# Tuning a nanobody against a CARD domain-containing protein

The starting design is a nanobody (VHH) modelled against the helices and a loop of a CARD domain-containing protein from the fish group Percomorphaceae. Every structure and outcome here is a computed prediction rather than a measurement.

Target sequence: MDNAGHIYNFNMFFYVLLFQTAKFVDDNKAALFQRVSEVMAIVDKLGDMVHSETYSVILSKQTSQDQMRELFQRTLRSGGVVVKAAFYDILKKDHASLVKSLGKSCCC

Starting design: EVQLVESGGGLVQAGGSLRLSCAASGFTFSSNLMGWYRQAPGKQRVVVASIFPDGSTWYSNSVKGRFTISRDNAKNTVYLQMNSLKPEDTAVYYCAKGNDGGVTIYAGAMDYWGQGTQVTVSS

The two are predicted to dock like this:
Amino acid sequence: MDNAGHIYNFNMFFYVLLFQTAKFVDDNKAALFQRVSEVMAIVDKLGDMVHSETYSVILSKQTSQDQMRELFQRTLRSGGVVVKAAFYDILKKDHASLVKSLGKSCCC
Amino acid sequence: EVQLVESGGGLVQAGGSLRLSCAASGFTFSSNLMGWYRQAPGKQRVVVASIFPDGSTWYSNSVKGRFTISRDNAKNTVYLQMNSLKPEDTAVYYCAKGNDGGVTIYAGAMDYWGQGTQVTVSS
């Protein structure tokens, strides 16, 4: 939908930030797989963003790495930028040191 | 001071409808993400529906097609029209304001919350 009347500063800023947040998640996928623990706590905080069958699959995995892999492949991939941004903010609160360290390694 | 005041909750039969309202004050309403969240007993508060500053919306899968979020920037009010209610919709419903410039629907990233309004759906 081409709506040129909606390209005011805060509309453009809002979508830029949304996509930048989702891009951070995608760009750091490998580090997130290796370093994120307590994945079920994240899954519970995502709530209805995680389909019930996906919840069961994630719960069944024996390592946090496999849980994160399933979360990415199912919930984050299908949920797009909105769900990835929610995931980022869960990490920012619950895994603050990790998010901060990954932000420092990323070129501004 | 930021205030969010929910109203419109109550007891309703399955299949029924409710309309929640959230009157907001103390911030620039039109530039903030607003959302409705719910908390069932023993569970975490989770997003139900969100409305972004540009009017675009997001809905959880469990409520898509049944619930409608809207905002009236002239009245600083956000609404949740809940149709085809089910017993599993029973929860305390909260209105929430996102951070200034915030883009996330995650409940833990919301700045301010209302006190909540109970919705009970009997079978």
């Amino acid at each position: 939908m081409d709506n040129a009347g909606h390209i005011y500063n805060f509309n453009m800023f809002f979508y830029v930030l949304l996509f930048q947040t989702a891009k951070f998640v995608d760009d750091n996928k490998a580090a997130l797989f290796q370093r994120v623990s307590e994945v079920m706590a994240i899954v519970d905080k995502l709530g209805d963003m995680v389909h019930s069958e996906t919840y069961s699959v994630i719960l069944s995995k024996q390592t946090s790495q496999d849980q994160m892999r399933e979360l990415f492949q199912r919930t984050l991939r299908s949920g797009g930028v909105v769900v990835k941004a929610a995931f980022y903010d869960i990490l920012k609160k619950d895994h603050a040191s990790l998010v901060k360290s990954l932000g420092k390694s990323c070129c501004c | 001071e930021v205030q969010l005041v929910e109203s419109g909750g109550g007891l309703v039969q399955a299949g029924g409808s409710l309309r929640l309202s959230c009157a907001a004050s103390g911030f620039t309403f039109s530039s903030n993400l607003m959302g409705w969240y719910r908390q069932a007993p023993g569970k975490q508060r989770v997003v139900v529906a969100s409305i972004f500053p540009d009017g675009s919306t997001w809905y959880s899968n469990s409520v898509k097609g049944r619930f409608t979020i809207s905002r009236d920037n002239a009245k600083n009010t956000v609404y949740l029209q809940m149709n085809s209610l089910k017993p599993e919709d029973t929860a305390v419903y909260y209105c929430a304001k996102g951070n200034d410039g915030g883009v996330t629907i995650y409940a833990g990233a919301m700045d301010y919350w209302g006190q909540g309004t109970q919705v009970t759906v009997s079978s």

Numbering is sequential along each chain, not by an antibody scheme. Residues belong to the binder unless identified as the target's.

In CDR2, Phe52 and Pro53 rest on target Phe14, while Asp54 and Ser56 hydrogen-bond to target Tyr15. Trp58 shares target Met49 and Val82 with Ile105 of CDR3, a loop that stretches from target Leu17 and Leu18 to target Asp89 and Lys93. Framework Arg38 forms a salt bridge with target Asp48. This is the initial working design, replaced whenever a variant is predicted to bind better.

## 1. Val103 to Ile, Ile105 to Val

Two CDR3 residues trade identities: Val103, which touches target Phe14, Leu17 and Leu18, and Ile105, which touches target Met49 and Val82. What follows for predicted binding is no net effect, so the working design stays.

Ile103 keeps the same partners, while the shorter Val105 loses target Met49. A small gain and loss may cancel.

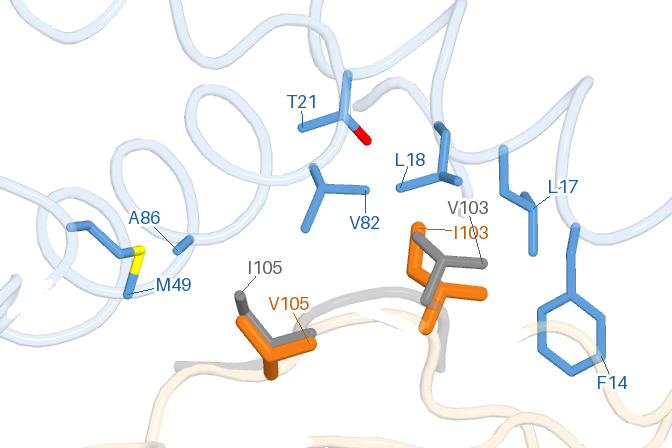
Val103 to Ile and Ile105 to Val, with old side chains gray, new ones orange, and target residues including Phe14, Leu18, Met49 and Val82 blue. Only one of the repeated predictions is pictured each time, with dashes for its possible hydrogen bonds; the text counts only contacts that most of the models share.

## 2. Pro53 to Ala, Gly108 to Ile

Pro53 lies against target Phe14, and the backbone of CDR3 Gly108 hydrogen-bonds to target Lys93. Predicted affinity after both mutations: reduced.

The variant has no reliable pose from which to read contacts. Proline restricts a backbone and glycine permits unusual turns, so either replacement could disturb a loop.

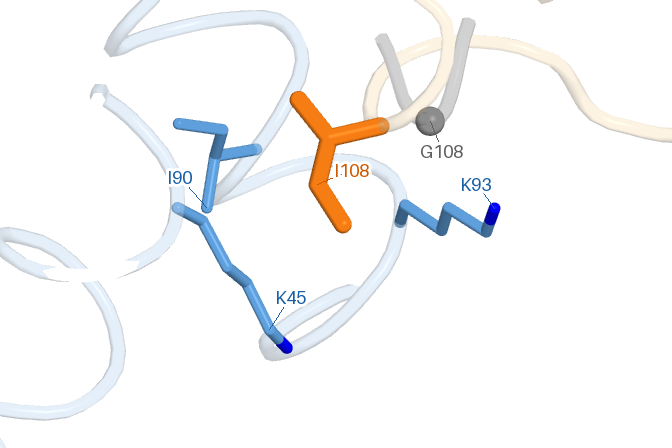
Gly108 to Ile, near target Lys45, Ile90 and Lys93.

## 3. Pro53 to Phe, Ala109 to Arg

Consider enlarging both Pro53, on target Phe14, and CDR3 Ala109, on target Asp89. Relative to the working design, predicted affinity is lowered.

An aromatic pair and a salt bridge look plausible on paper, but the binder cannot be placed with confidence. Crowding or altered loop shape might be responsible.

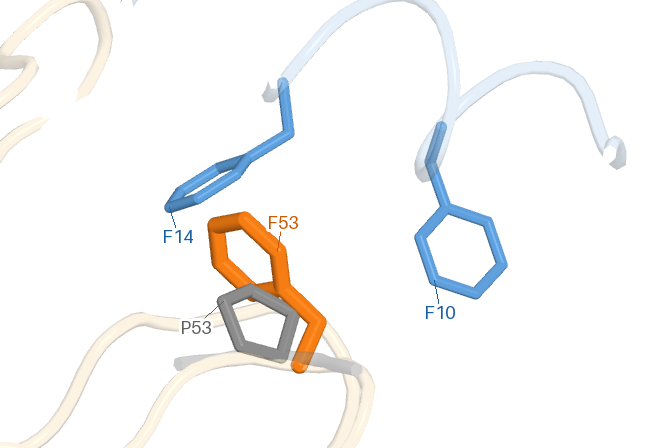
Pro53 to Phe, overlaid on the earlier design's pose, beside target Phe10 and Phe14.

## 4. Ser31 to Asn, Thr104 to Ser

The binder changes at CDR1 Ser31, which has no steady contact, and CDR3 Thr104, which touches and hydrogen-bonds to target Asp89. What follows for predicted binding is enhancement, and both mutations are carried forward.

Asn31 reaches target Phe10, Ser104 preserves the contacts with target Asp89, and Asp54 gains a backbone hydrogen bond to target Asn11. The broader interface may explain the gain, though neither mutation can be credited alone.

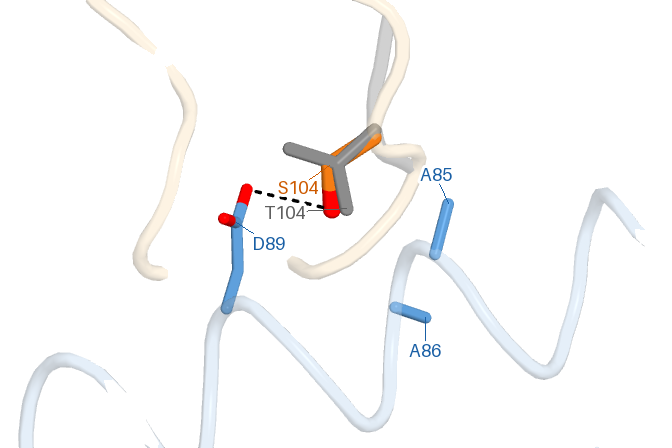
Thr104 to Ser, beside target Ala85, Ala86 and Asp89.

## 5. Tyr106 to Arg, Gly108 to Leu

In CDR3, Tyr106 lies across target Lys45, Ala86, Asp89, Ile90 and Lys93, the last also bonded to Gly108. Predicted affinity after these mutations: greatly reduced.

Arg106 forms a salt bridge with target Asp89, but loses target Lys45 and brings positive charge near target Lys93. Leu108 keeps the backbone bond, while CDR2 loses hydrogen bonds to target Asn11 and Tyr15. Repulsion and lost packing may outweigh the bridge, and leucine could also strain the loop.

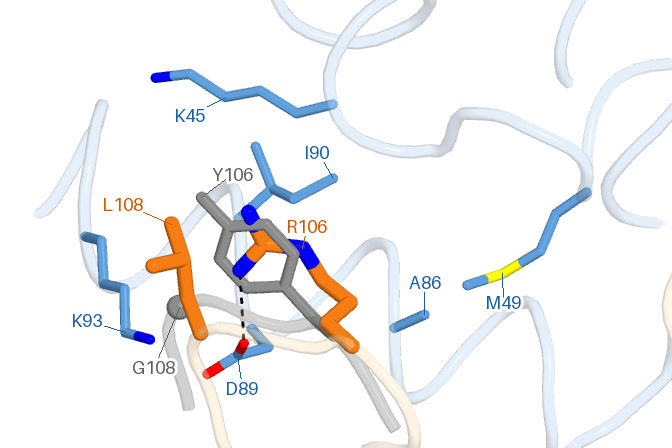
Tyr106 to Arg and Gly108 to Leu, with target Lys45, Asp89, Ile90 and Lys93.

## 6. Gly98 to Ala, Val103 to Ile

Consider adding one carbon each to Gly98, a CDR3 residue without steady target contact, and Val103, on target Phe14, Leu17 and Leu18. Computed affinity is raised, and this becomes the working design.

Neither position changes partners, so the contacts do not explain the gain. Alanine may steady the loop, or isoleucine may fit more snugly.

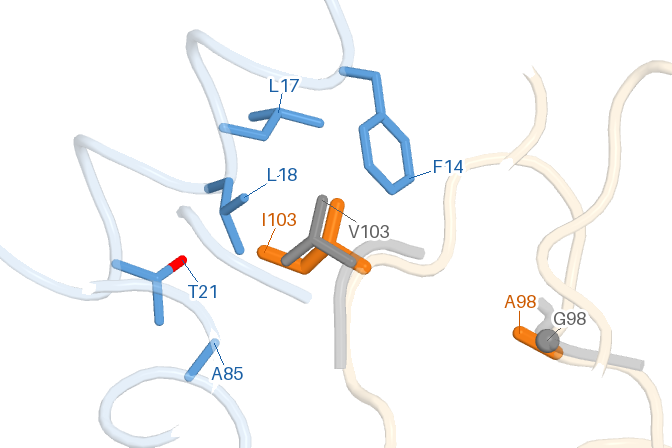
Gly98 to Ala and Val103 to Ile, with target Phe14, Leu17 and Leu18.

## 7. Ile103 to Val, Ile105 to Val

The binder is trimmed at Ile103, on target Phe14, Leu17 and Leu18, and at Ile105, on target Met49 and Val82. The predicted consequence for binding is impairment.

Val103 retains its partners, but both Val105 and framework Val47 lose target Met49. Thinner packing there is a likely cost, which the larger residue at 103 may have offset in variant 1.

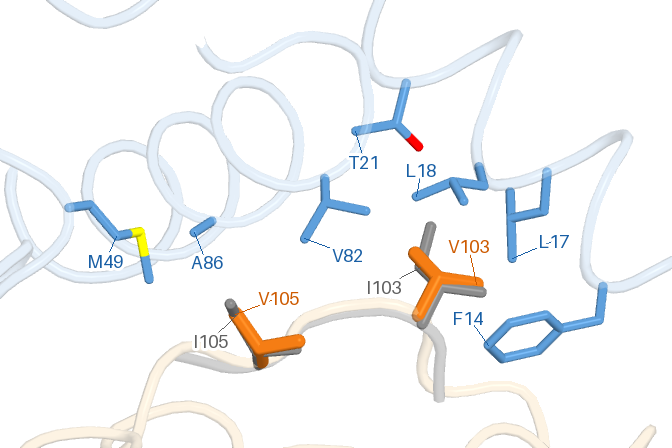
Ile103 to Val and Ile105 to Val, with target Phe14, Leu18, Met49 and Val82.

## 8. Asn31 to Tyr, Ile103 to Glu

Asn31 touches target Phe10, and Ile103 covers the target's hydrophobic patch of Phe14, Leu17 and Leu18. Modelled affinity after the pair: sharply reduced.

Tyr31 adds target His6 and Ile7, and Glu103 hydrogen-bonds to target Thr21, while Asp54 stops packing against target Tyr15. Glu103 still lies on the hydrophobic patch, where stripping water from its charge probably costs more than the new contacts return.

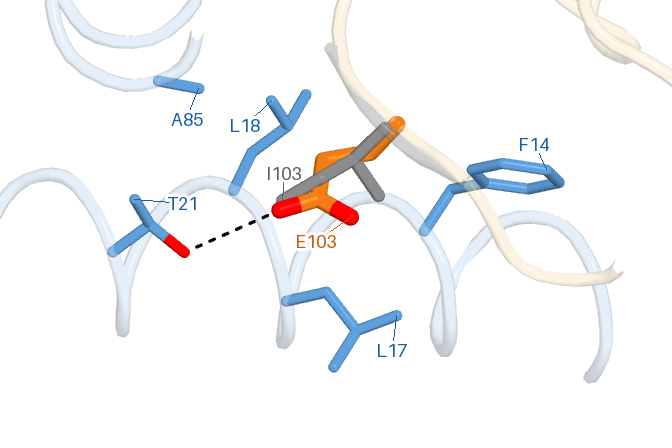
Ile103 to Glu, among target Phe14, Leu17, Leu18 and Thr21.

## 9. Pro53 to Met, Ile103 to Trp

Consider bulkier replacements for Pro53 and Ile103, which both touch target Phe14. Relative to the working design, expected affinity is much lower.

Met53 keeps that contact. Trp103 loses it and extends to target Thr21, Ala85 and Asp89, while Asn31 leaves target Phe10. The large ring may shift the binder, although losing proline could also matter.

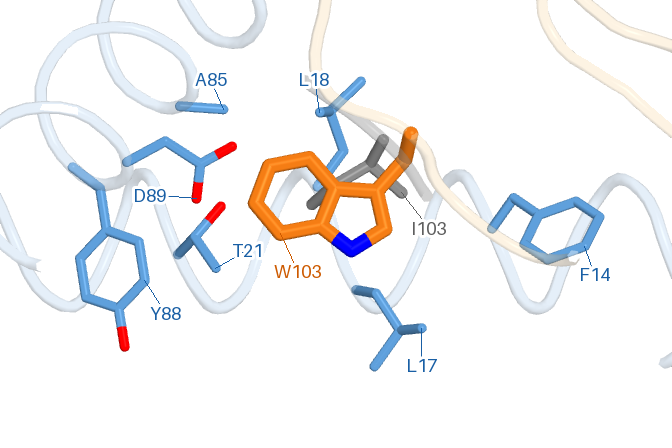
Ile103 to Trp, with target Phe14, Leu17, Leu18, Thr21, Ala85 and Asp89.

## 10. Phe52 to Trp, Ile103 to Thr

The mutations fall on Phe52, against target Phe14 and Val82, and Ile103, on the hydrophobic patch. What follows for predicted binding is impairment.

Trp52 loses target Phe14, and Thr103 loses target Leu17. Asp54 also parts from target Tyr15, and Ser104 no longer packs against target Asp89. An oversized ring and a smaller, polar side chain may each fit this nonpolar surface poorly.

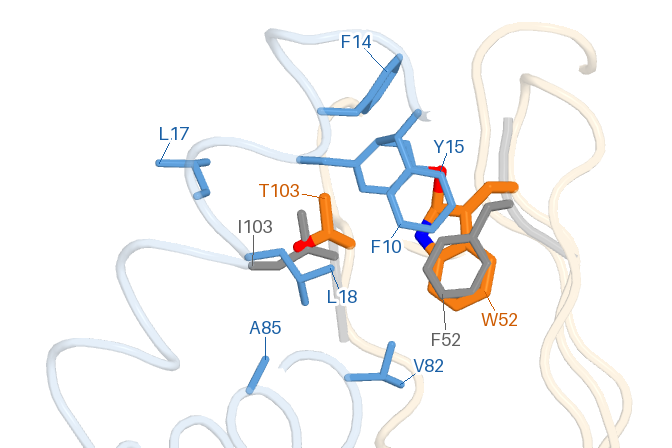
Phe52 to Trp and Ile103 to Thr, with target Phe14, Tyr15, Leu17 and Val82.

## 11. Phe52 to Lys, Pro53 to Ser

Phe52 and Pro53 together cover target Phe14. Predicted affinity after replacing them: greatly reduced.

No dependable pose emerges. A charged and a polar residue would plausibly make poor partners for the target's aromatic ring.

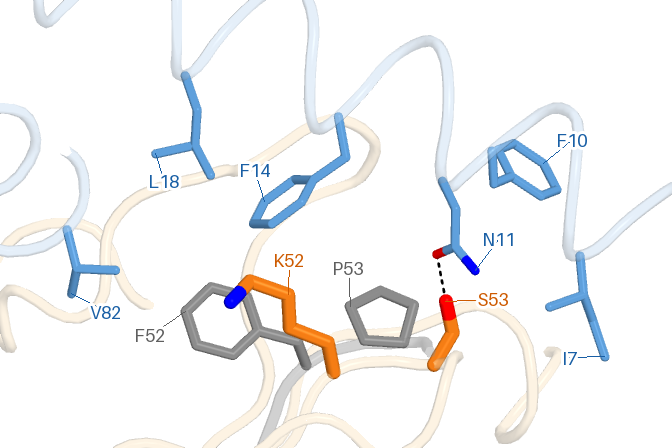
Phe52 to Lys and Pro53 to Ser, near target Phe10, Phe14 and Val82.

## 12. Asn99 to Glu, Ile103 to Val

Consider placing a charge at CDR3 Asn99, which lacks a steady contact, while shortening Ile103 on the hydrophobic patch. Predicted affinity is neither appreciably raised nor lowered, and the working design stays.

Glu99 finds no lasting partner, and Val103 still touches target Phe14, Leu17 and Leu18. Valine appears adequate here.

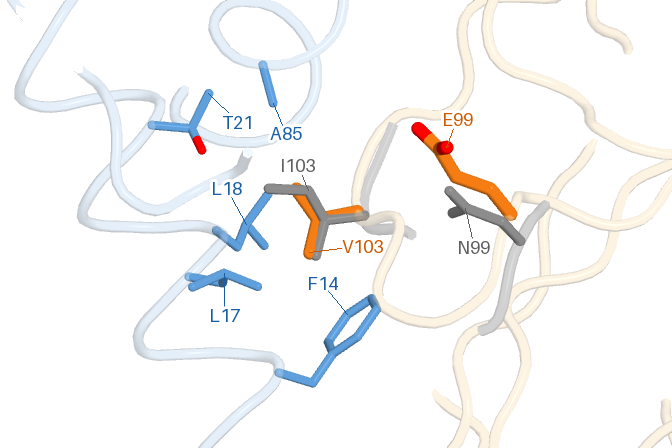
Asn99 to Glu and Ile103 to Val, with target Phe14, Leu17 and Leu18.

## 13. Thr57 to Pro, Ile103 to Val

The binder changes at CDR2 Thr57, which has no steady contact, and again at Ile103 on the hydrophobic patch. The predicted effect on binding is enhancement, and both mutations enter the working design.

Pro57 makes no steady contact either, and Val103 keeps the same partners. However, Phe52 now touches target Tyr15, and framework Asn61 hydrogen-bonds to target His51. Since Val103 accompanied no gain in variants 7 and 12, proline shaping CDR2 is a plausible cause, though it is untested alone.

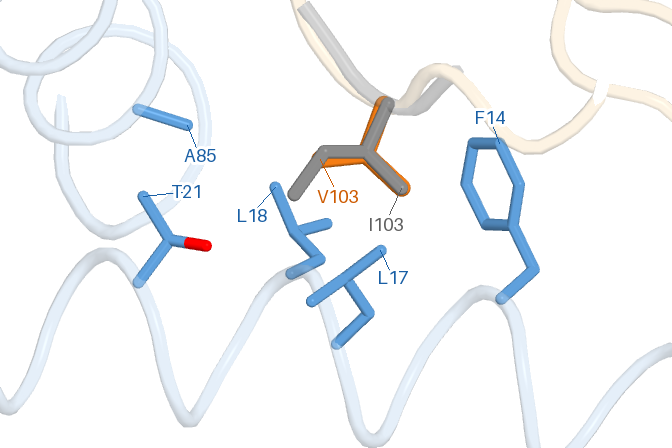
Ile103 to Val, beside target Phe14, Leu17 and Leu18.

## 14. Leu33 to Val, Pro53 to His

CDR1 Leu33 and CDR2 Pro53 both lean on target Phe14. Computed affinity after these mutations: greatly reduced.

Both replacements keep that contact. His53 adds target Phe10 and a hydrogen bond to target Asn11, and Ala109 meets target Asp89. Yet the Phe52 and Asn61 contacts gained in variant 13 disappear, suggesting a less favorable seating of the binder.

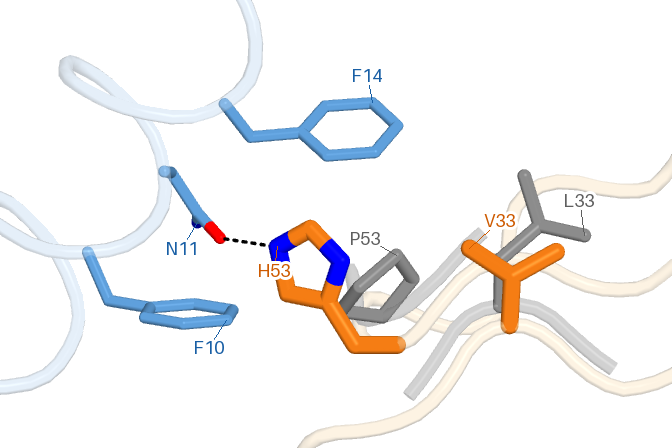
Leu33 to Val and Pro53 to His, with target Phe10, Asn11 and Phe14.

## 15. Trp58 to Phe, Ser104 to Thr

Consider shrinking Trp58, on target Met49 and Val82, while reverting Ser104, on target Asp89. Relative to the working design, predicted affinity is much lower.

Both keep their partners, and Phe58 adds target Val83, but Phe52 loses target Tyr15 and Asn61 its bond to target His51. The larger tryptophan may support the surrounding interface, although threonine's share cannot be separated.

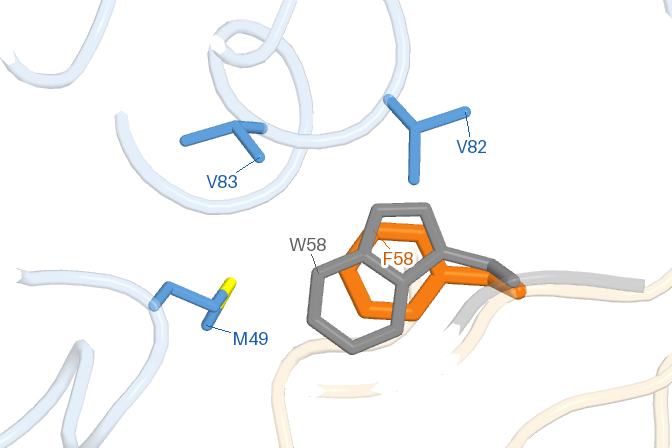
Trp58 to Phe, beside target Met49, Val82 and Val83.

## 16. Asn31 to Leu, Tyr106 to Met

The binder changes at Asn31, on target Phe10, and Tyr106, on target Lys45, Ala86, Asp89 and Ile90. What follows for predicted binding is no net effect, so neither mutation is kept.

Leu31 adds target Ile7, while Met106 retains only target Ala86 and Ile90. Val47 loses target Met49, and Asn61 loses target His51. Extra CDR1 packing may balance these losses.

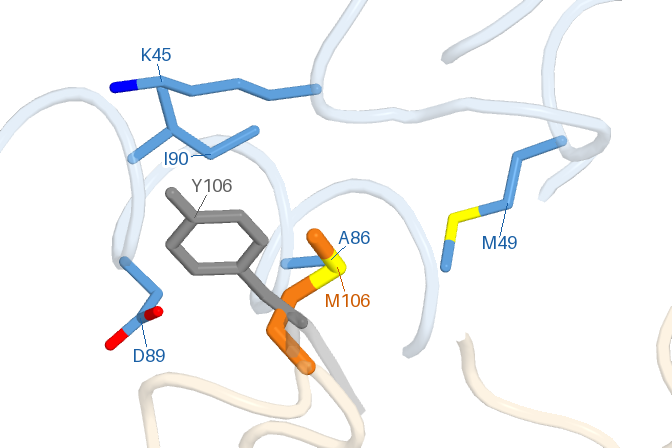
Tyr106 to Met, with target Lys45, Ala86, Asp89 and Ile90.

## The resulting design

The best design overall is variant 13: EVQLVESGGGLVQAGGSLRLSCAASGFTFSNNLMGWYRQAPGKQRVVVASIFPDGSPWYSNSVKGRFTISRDNAKNTVYLQMNSLKPEDTAVYYCAKANDGGVSIYAGAMDYWGQGTQVTVSS

It carries Ser31 to Asn, Thr57 to Pro, Gly98 to Ala and Thr104 to Ser, with position 103 back at valine. It is predicted to bind far better than the starting design, with moderate confidence in the modelled interface.

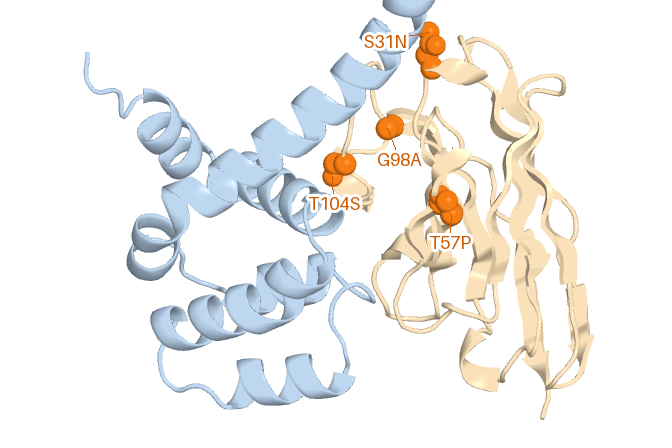
The final complex, with the target pale blue, the binder pale orange and side chains that differ from the start as orange spheres.

## What this target wants

Because the mutations come in pairs, preferences at single positions are inferences. The predictions favor closely fitted nonpolar side chains around target Phe14: Leu33, Phe52, Pro53, and valine or isoleucine at 103. They favor the bulk of Trp58 and Ile105 over target Met49 and Val82, and an uncharged residue at 106 over target Ala86 and Ile90, either tyrosine or, alongside Leu31, methionine.

Around this core, the favored design keeps polar partners: Asp54 for target Tyr15, the Ser104 hydroxyl for target Asp89, and framework Arg38, Asn61 and Ser62 for the target loop bearing Asp48 and His51. Reaching target Phe10 from position 31 may help, as may restraining the backbone with Pro57 and Ala98.

The predictions disfavor variants that replace Phe52, Pro53 or Gly108, shrink Trp58, put a charged, polar or very large residue at 103, or bring positive charge near target Lys93. They give little reason to pursue a new contact at the expense of the existing fit.